The target was a putative pre-16S rRNA nuclease from Bacteroidota.

Target sequence: MARIMAIDYGKKRCGIAVTDTLQISANGLDTVLTENIFKFLKEYLTNEDVETLVIGEPKRMNDEPSAVEEQIKVFIRGVEKRFPKINVEREDERFTSKMAMQSMVQGGVKKKKRREKELVDKVSATLILQSYLGHTL

Starting minibinder sequence: QIDYEEIYEDLLEVLDSFKIIQVFLDAKEDGKGLSKENLKYIKEEAKKYPPEERAIILRAVKKAMQ

Backbone model:
Amino acid sequence: MARIMAIDYGKKRCGIAVTDTLQISANGLDTVLTENIFKFLKEYLTNEDVETLVIGEPKRMNDEPSAVEEQIKVFIRGVEKRFPKINVEREDERFTSKMAMQSMVQGGVKKKKRREKELVDKVSATLILQSYLGHTL
Amino acid sequence: QIDYEEIYEDLLEVLDSFKIIQVFLDAKEDGKGLSKENLKYIKEEAKKYPPEERAIILRAVKKAMQ
């Protein structure tokens, strides 16, 4: 079996989480600058077997499209052009950034580390991946 | 008037970096097109690319300036 990867897409940074090859557990992998996301994916997918990329669907204020969602759609087109065999799925990420912060507080993460934006992004991506696994297993 | 979808497709074919594409995405979001600051930034970033790819980037600028 191959891994599943989740991405918490942001305008500046992307949080990354992956499963093991048996798709049993989700773990935070990295936080990368969005400008470098294609380079990261090219390197990771060359060295690791990933079948599905799960991309968060950010909360919308109203029924109006968000600017982040437009960027995600362009990003997905770029993924499909570069990695045409990968399956791309979407997962609701409502409040995942807030939930990630609360999870770190409950888990005893120290205040200094809790304020690191990169750690929040990885936890958010992990929550997206866990939510996706809950649907498909 | 501005066909941002065509711009994204052109840029996605050649760019490994999402940097320049994000400038066009932000310009569309603002509704004001490319600013002088955006043009300066794109021109500096384009210098990092081979001439063939640089030409594609500059053509995208022309499409956005219509």

All structures and binding effects here were computed, not measured.

## Round 1

The first swap was K to R at position 19, in the binder's second helix, where K19 rested against target E35. Entry — R19, predicted binding: an improvement on the starting design.

R19 also lay against E35, so the contacts did not explain the gain, though arginine's broader charged group may have suited that acidic neighbor. This design became the current lead.

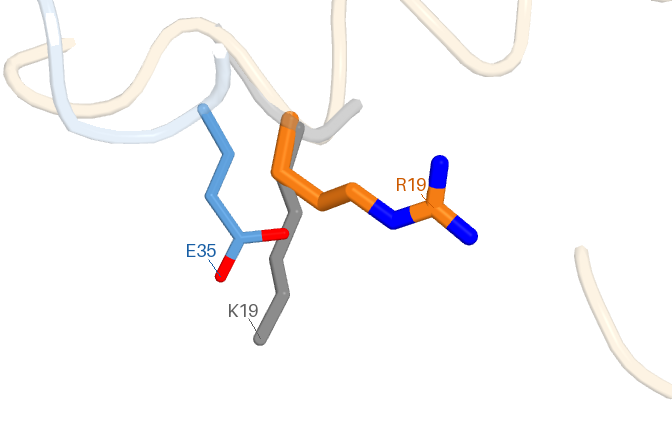
K to R at position 19 beside target E35, with the old side chain gray, the new one orange and the target blue. In every panel, a dashed line is a polar contact in that particular model; only those that persist from model to model count as bonds in the text.

## Round 2

Next came F to Q at position 18, in the second helix. F18 sat among target Y9, T34, E35, F38, V74 and F75, and its backbone hydrogen-bonded to that of E35. With Q18, predicted affinity fell sharply.

The binder could no longer be placed reliably. A flexible, polar amide was probably a poor substitute for a ring in this largely hydrophobic patch. The lead kept F18.

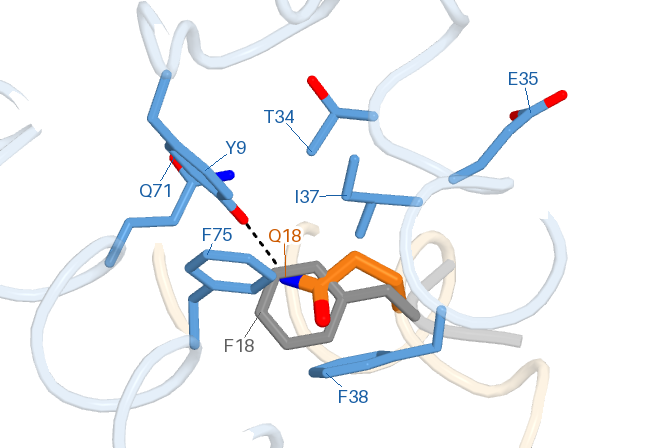
F to Q at position 18, among target residues including Y9, F38 and F75.

## Round 3

Consider three second-helix swaps: F to W at position 18, Q to M at position 22 and L to I at position 25. F18 occupied the hydrophobic patch, Q22 hydrogen-bonded to the backbone of target K11, and L25 touched target Q71. Relative to the current lead, predicted affinity was about the same.

W18 stayed in the patch and hydrogen-bonded to target Y9. M22 met target T34, E35 and Q71, while I25 met Q71 and V74. Contacts elsewhere were both made and broken, so gains and losses may have balanced. None of the swaps was kept.

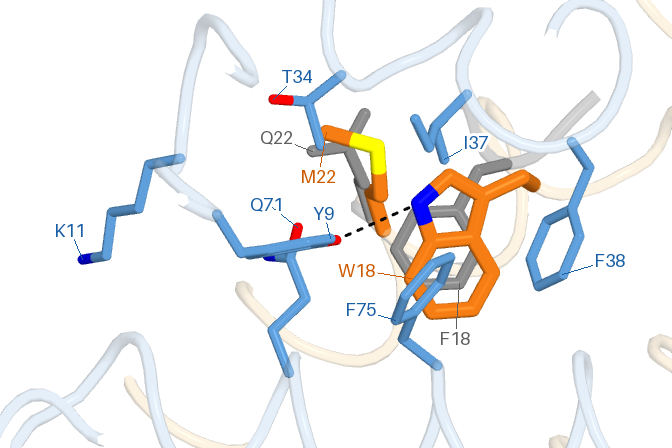
F to W at position 18 and Q to M at position 22, near target Y9, K11, F38 and Q71.

## Round 4

The first helix received E to H at position 5 and E to Q at position 13. E5 formed a salt bridge with target R77, close to the like-charged E70, and E13 formed one with target K81. Entry — H5 with Q13, predicted binding: a large regression from the current lead.

Neither new residue held a steady contact, and binder S17 and F18 lost their hydrogen bonds to target E35. Removing two acids opposite a basic surface was the likely cost, though their shares could not be separated.

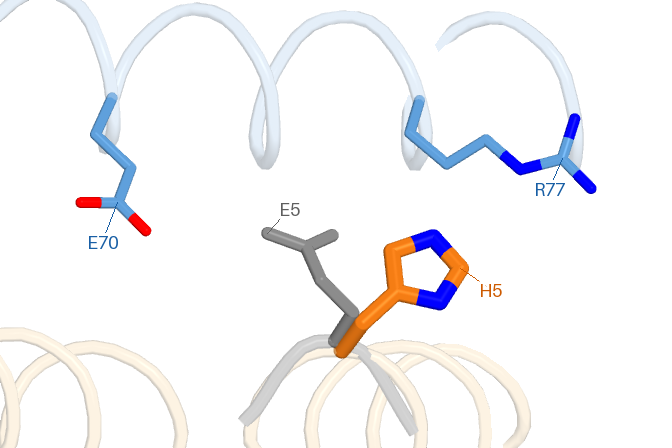
E to H at position 5, with target E70 and R77.

## Round 5

The swap D to Y at position 26 replaced a second-helix residue that hydrogen-bonded to target Q71. With Y26, predicted affinity stayed roughly where it was.

The tyrosine only grazed target K11 and Q71, suggesting that the original hydrogen bond contributed little. The lead retained D26.

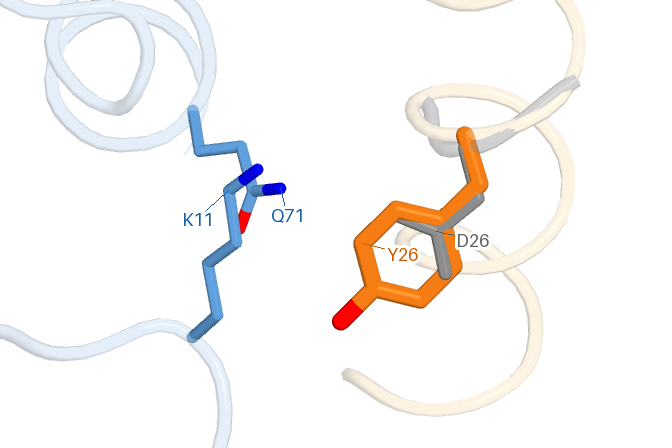
D to Y at position 26, with target K11 and Q71.

## Round 6

Consider L to Y at position 12, in the first helix, and L to A at position 15, in the following loop. L12 lay against target F38, R77, G78 and K81, and both leucines made backbone hydrogen bonds to target R82. Relative to the current lead, predicted affinity was greatly lowered.

No dependable bound arrangement emerged. Tyrosine may have been too bulky for the surface over target G78, or alanine may have loosened the loop. Both leucines stayed.

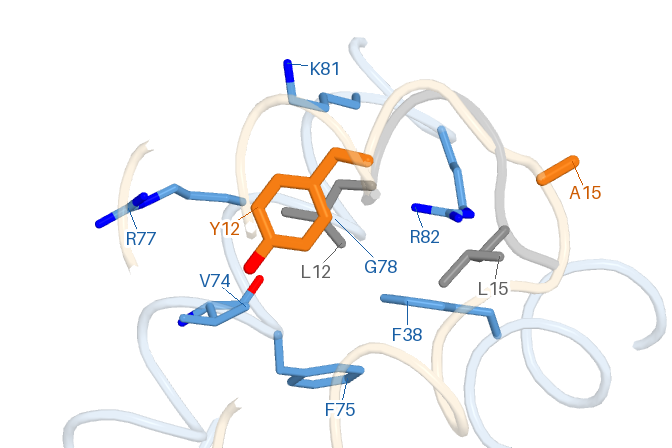
L to Y at position 12 and L to A at position 15, overlaid on the lead's pose near target F38, G78, K81 and R82.

## Round 7

This round paired D to V at position 16 with D to N at position 26. D16, in the loop, lightly brushed target F38 and K39, while D26 hydrogen-bonded to target Q71. Entry — V16 with N26, predicted binding: a severe regression from the current lead.

The binder's placement became uncertain, which the modest original contacts did not explain. Since position 26 had tolerated tyrosine, suspicion fell on valine distorting the loop, but that swap was not tested alone.

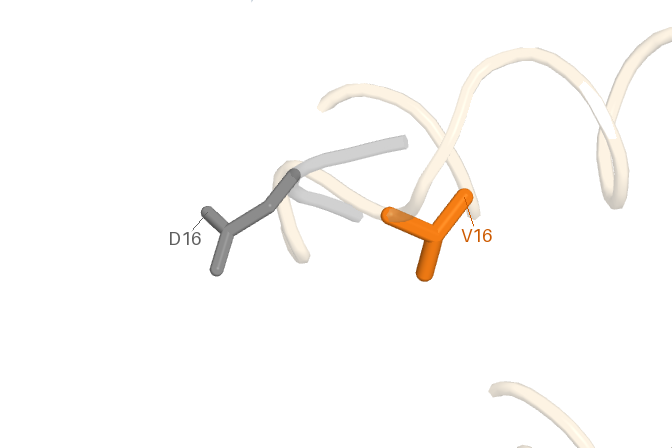
D to V at position 16, overlaid on the lead's pose, with no target residue near enough to draw.

## Round 8

The swaps were F to W at position 18 and R to S at position 19. F18 filled the hydrophobic patch, and R19 leaned on target E35. With W18 and S19, predicted affinity fell.

W18 hydrogen-bonded to target Y9 and still reached F38, V74 and F75, but S19 hardly met target E35. Binder L12 also lost contact with target F38 and G78. Given round 1, losing the long, positive arginine was a plausible cause, although tryptophan could have contributed. The pair was dropped.

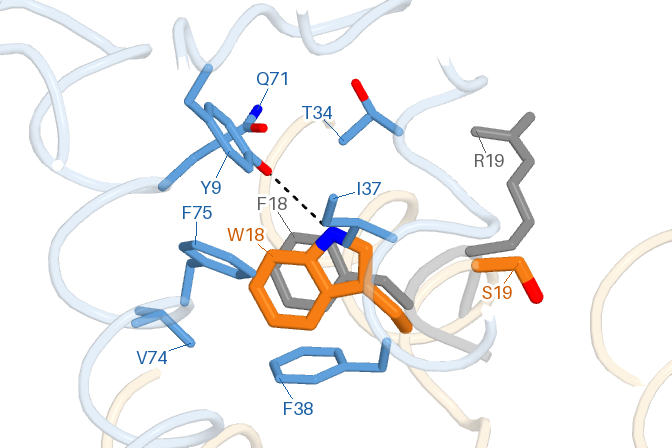
F to W at position 18 and R to S at position 19, near target Y9, F38, V74 and F75.

## Round 9

Consider F to N at position 18, replacing the ring that lay against target Y9, F38, V74 and F75. Relative to the current lead, expected affinity was much lower.

The prediction gave no trustworthy complex. Asparagine, polar like glutamine and shorter still, probably left the hydrophobic patch unfilled.

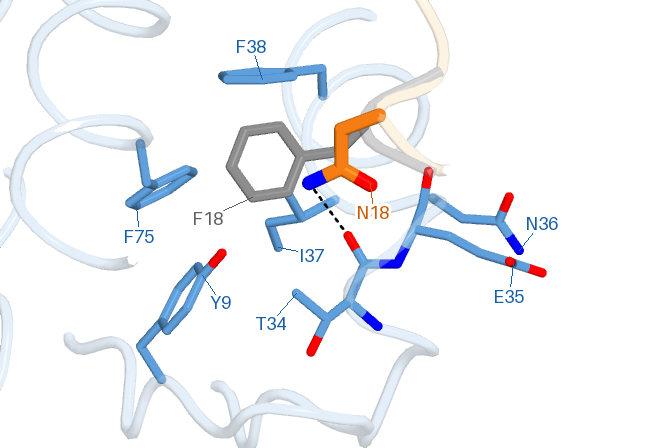
F to N at position 18, near target Y9, I37, F38 and F75.

## Round 10

The swap F to E at position 18 exchanged the same ring, which also touched target T34 and E35, for an acid. Entry — E18, predicted binding: a large regression from the current lead.

Again the binder had no well-defined position. Besides giving up nonpolar contact, glutamate would presumably have paid for burying a charge near the target's own E35. F18 remained.

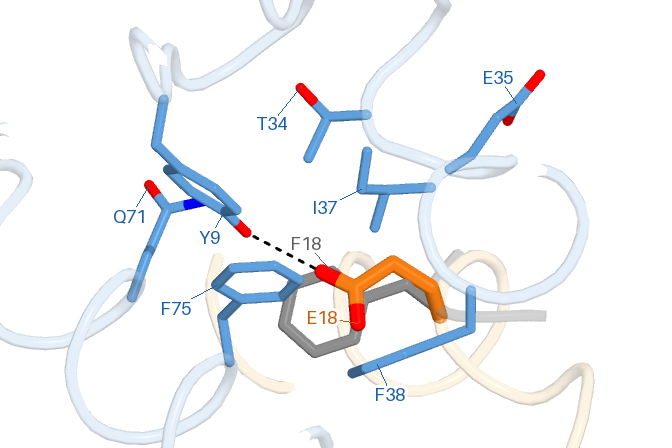
F to E at position 18, near target Y9, E35, F38 and F75.

## Round 11

This round combined F to W at position 18 with Q to M at position 22. F18 sat in the hydrophobic patch, and Q22 hydrogen-bonded to the backbone of target K11. With W18 and M22, predicted affinity rose.

W18 contacted target E35, F38, Q71, V74 and F75, and M22 settled against target T34 and E35. Binder V14 gained a backbone hydrogen bond to target R82, while binder E9 lost its salt bridge to K81. The larger ring and flexible methionine probably covered the patch more fully together. Round 3 differed only by also carrying I25, which implied that isoleucine had cancelled the benefit. W18 and M22 joined R19 in the current lead.

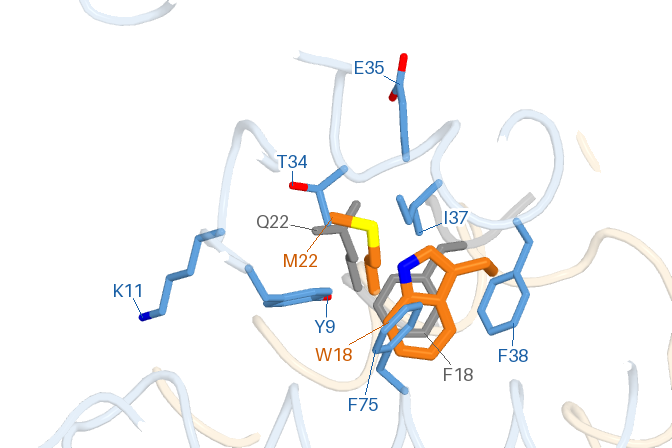
F to W at position 18 and Q to M at position 22, near target K11, T34, E35, F38 and F75.

## Round 12

Consider E to N at position 13 and L to I at position 25. E13 formed a salt bridge with target K81, and L25 rested on target Q71. Relative to the current lead, predicted affinity was sharply lowered.

The modelled complex was too uncertain to read contacts from. Asparagine could not preserve the charge pair, and isoleucine, branched close to the backbone, had already looked unfavorable, so both may have contributed. Neither was kept.

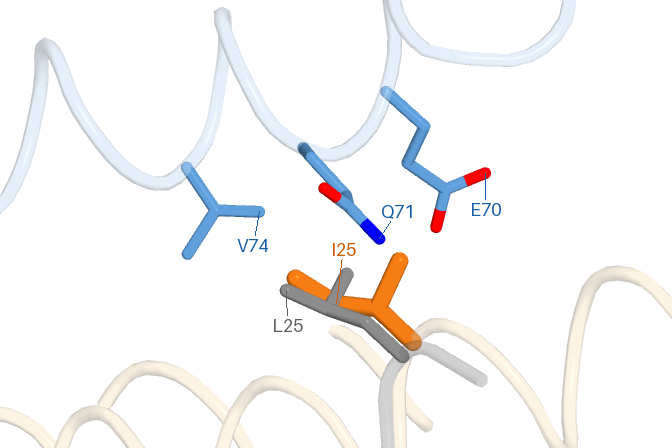
L to I at position 25, with target E70, Q71 and V74.

## Round 13

The swap was E to N at position 29, where the second helix made a salt bridge with target K11. Entry — N29, predicted binding: essentially no change from the current lead.

N29 only skimmed target A67, while binder W18 gained a hydrogen bond to target Y9. Either the salt bridge mattered little or the new bond offset its loss. The lead kept E29.

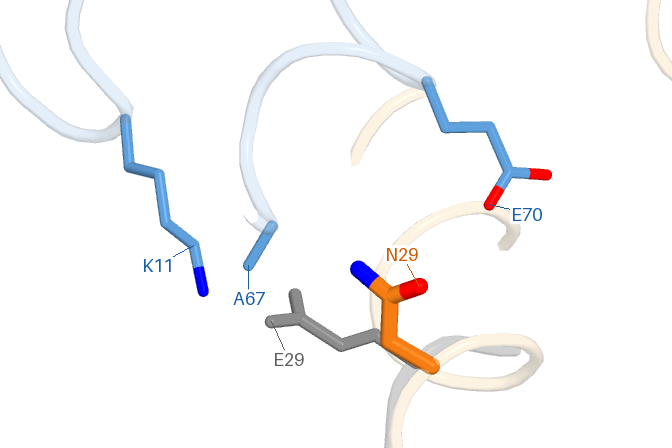
E to N at position 29, with target K11, A67 and E70.

## Round 14

Three swaps came together: E to D at position 9, L to E at position 15 and W to Y at position 18. E9 and L15 had only glancing contact with target R77 and R82, respectively, while W18 filled the hydrophobic patch. With these swaps, predicted affinity fell steeply.

D9 formed a salt bridge with target R77, and E15 formed one with target K42. Y18 hydrogen-bonded to target Y9 and touched T34, I37 and F38, but no longer V74 or F75. Poorer coverage of the patch may have outweighed the new charge pairs, though no swap was isolated. All were discarded.

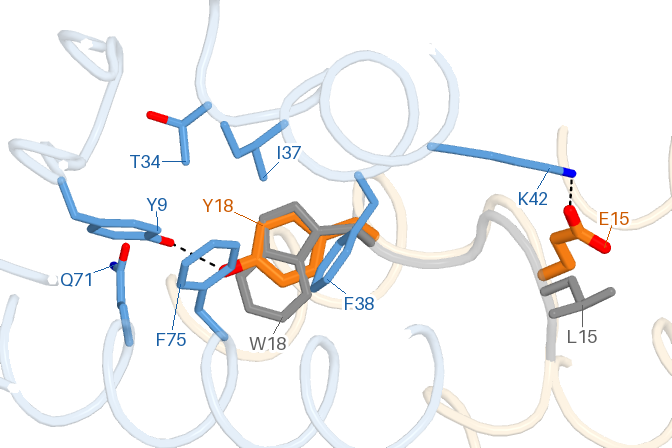
W to Y at position 18 and L to E at position 15, near target Y9, I37, F38 and K42.

## Round 15

Consider W to Y at position 18 with R to N at position 19. W18 spanned target E35, F38, Q71, V74 and F75, while R19 lay along target E35 and hydrogen-bonded to N36. Relative to the current lead, predicted affinity was greatly reduced.

The binder shifted on the target. Y18 again bonded to target Y9 without reaching V74 or F75, and N19 scarcely met target E35. The repeated pattern suggested that not every aromatic ring suited the patch, although losing arginine could also have been costly.

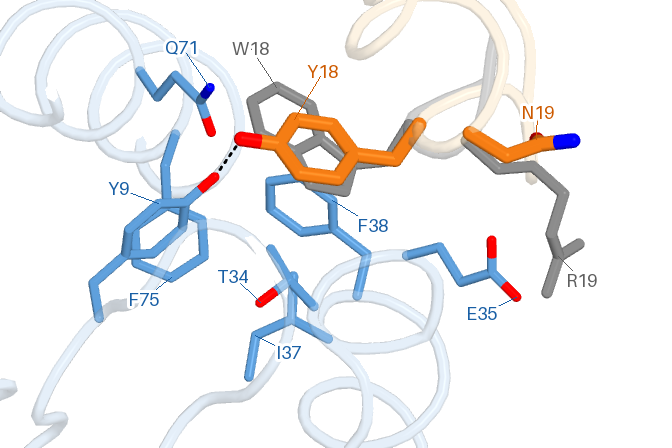
W to Y at position 18 and R to N at position 19, near target Y9, E35, I37 and F38.

## Round 16

The swaps were L to H at position 12 and K to T at position 28. L12 nestled against target R77 and K81, and K28, in the second helix, formed a salt bridge with target E70. Entry — H12 with T28, predicted binding: a major regression from the current lead.

No reliable binding geometry was found. A polar ring may have fitted poorly against the hydrocarbon stems of target R77 and K81, and threonine could not replace the charge pair. Either could have explained the drop, and the lead stood.

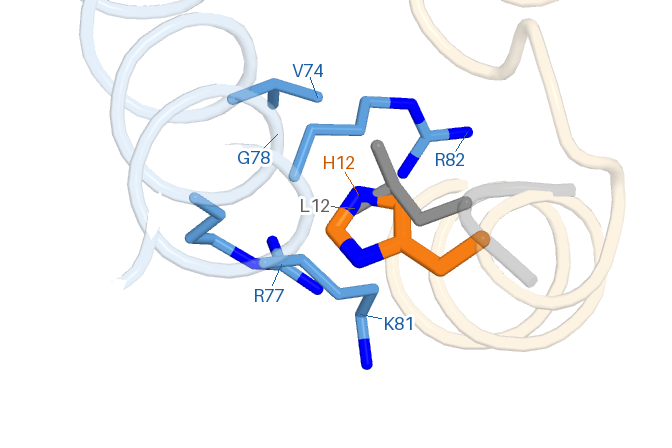
L to H at position 12, overlaid on the lead's pose near target R77, G78 and K81.

## Round 17

This round made Y to W at position 8, L to P at position 15 and E to Q at position 29. Y8, in the first helix, touched target V74, L15 just reached target R82, and E29 paired with target K11. With these swaps, predicted affinity rose.

W8 and P15 kept their predecessors' contacts, while Q29 hydrogen-bonded to target K11 and the backbone of A67. Binder L12 regained target G78, W18 bonded to target Y9, and E5 no longer sat close to target E70. A broader ring, a stiffer loop or the amide's added bond could each have helped. All three swaps entered the current lead.

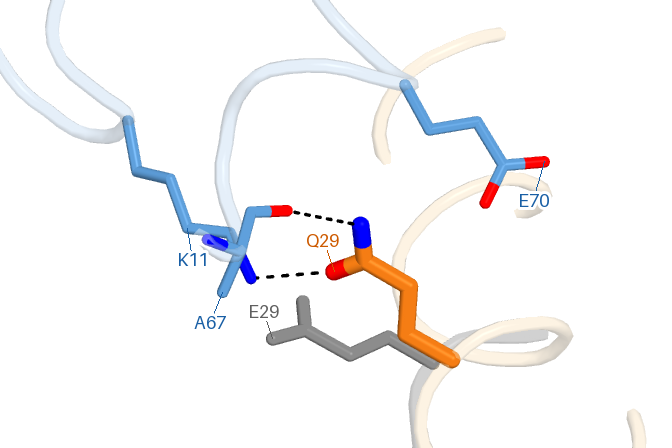
E to Q at position 29, with target K11, A67 and E70.

## Round 18

Consider E to N at position 13 alone, at the salt bridge with target K81. Relative to the current lead, predicted affinity was far lower.

N13 still hydrogen-bonded to K81, but binder W18 lost its bond to target Y9. A shorter, neutral side chain apparently could not stand in for the charge pair, consistent with rounds 4 and 12. E13 stayed.

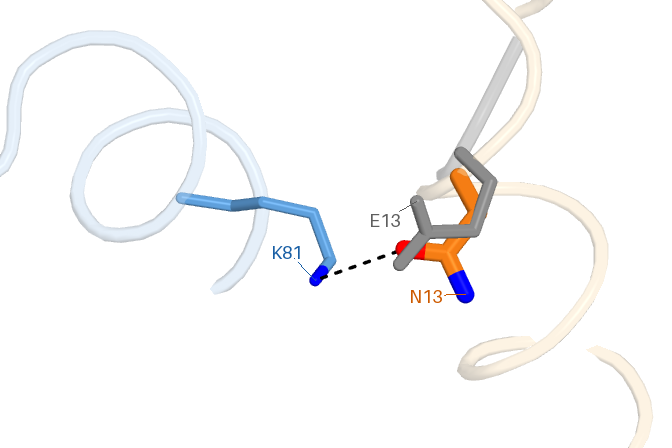
E to N at position 13, with target K81.

## The final design

The best design came from round 17 and was predicted to bind far better than the start, with a confidently modelled interface. It carried the new residues W8, P15, W18, R19, M22 and Q29.

Final sequence: QIDYEEIWEDLLEVPDSWRIIMVFLDAKQDGKGLSKENLKYIKEEAKKYPPEERAIILRAVKKAMQ

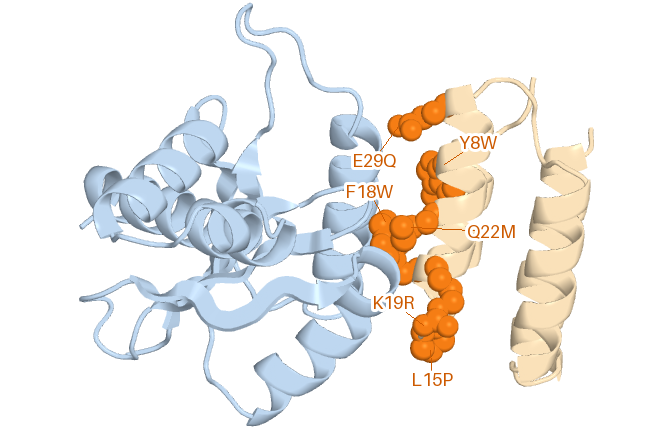
The final complex, with the target pale blue, the binder pale orange and side chains that differ from the start as orange spheres.

The predictions favored a large, mostly nonpolar ring at binder position 18, covering target F38, V74 and F75. Phenylalanine served, and tryptophan paired with M22 did better. Beside it, arginine was preferred at position 19, against target E35, and leucine outperformed isoleucine at position 25.

On the first helix, the predictions favored acids facing the target's basic side chains, most clearly E13 opposite K81, with E5 and E9 opposite R77. L12 lay against both of those target residues. W8, P15 and Q29 helped as a group, while positions 26 and 29 each tolerated a single swap.

The clearest things to avoid were Q, N or E at position 18 and a neutral amide at position 13. Tyrosine at 18, rings at 12, short polar residues at 19, H5, V16 and T28 also accompanied predicted losses, but only in combination with other swaps.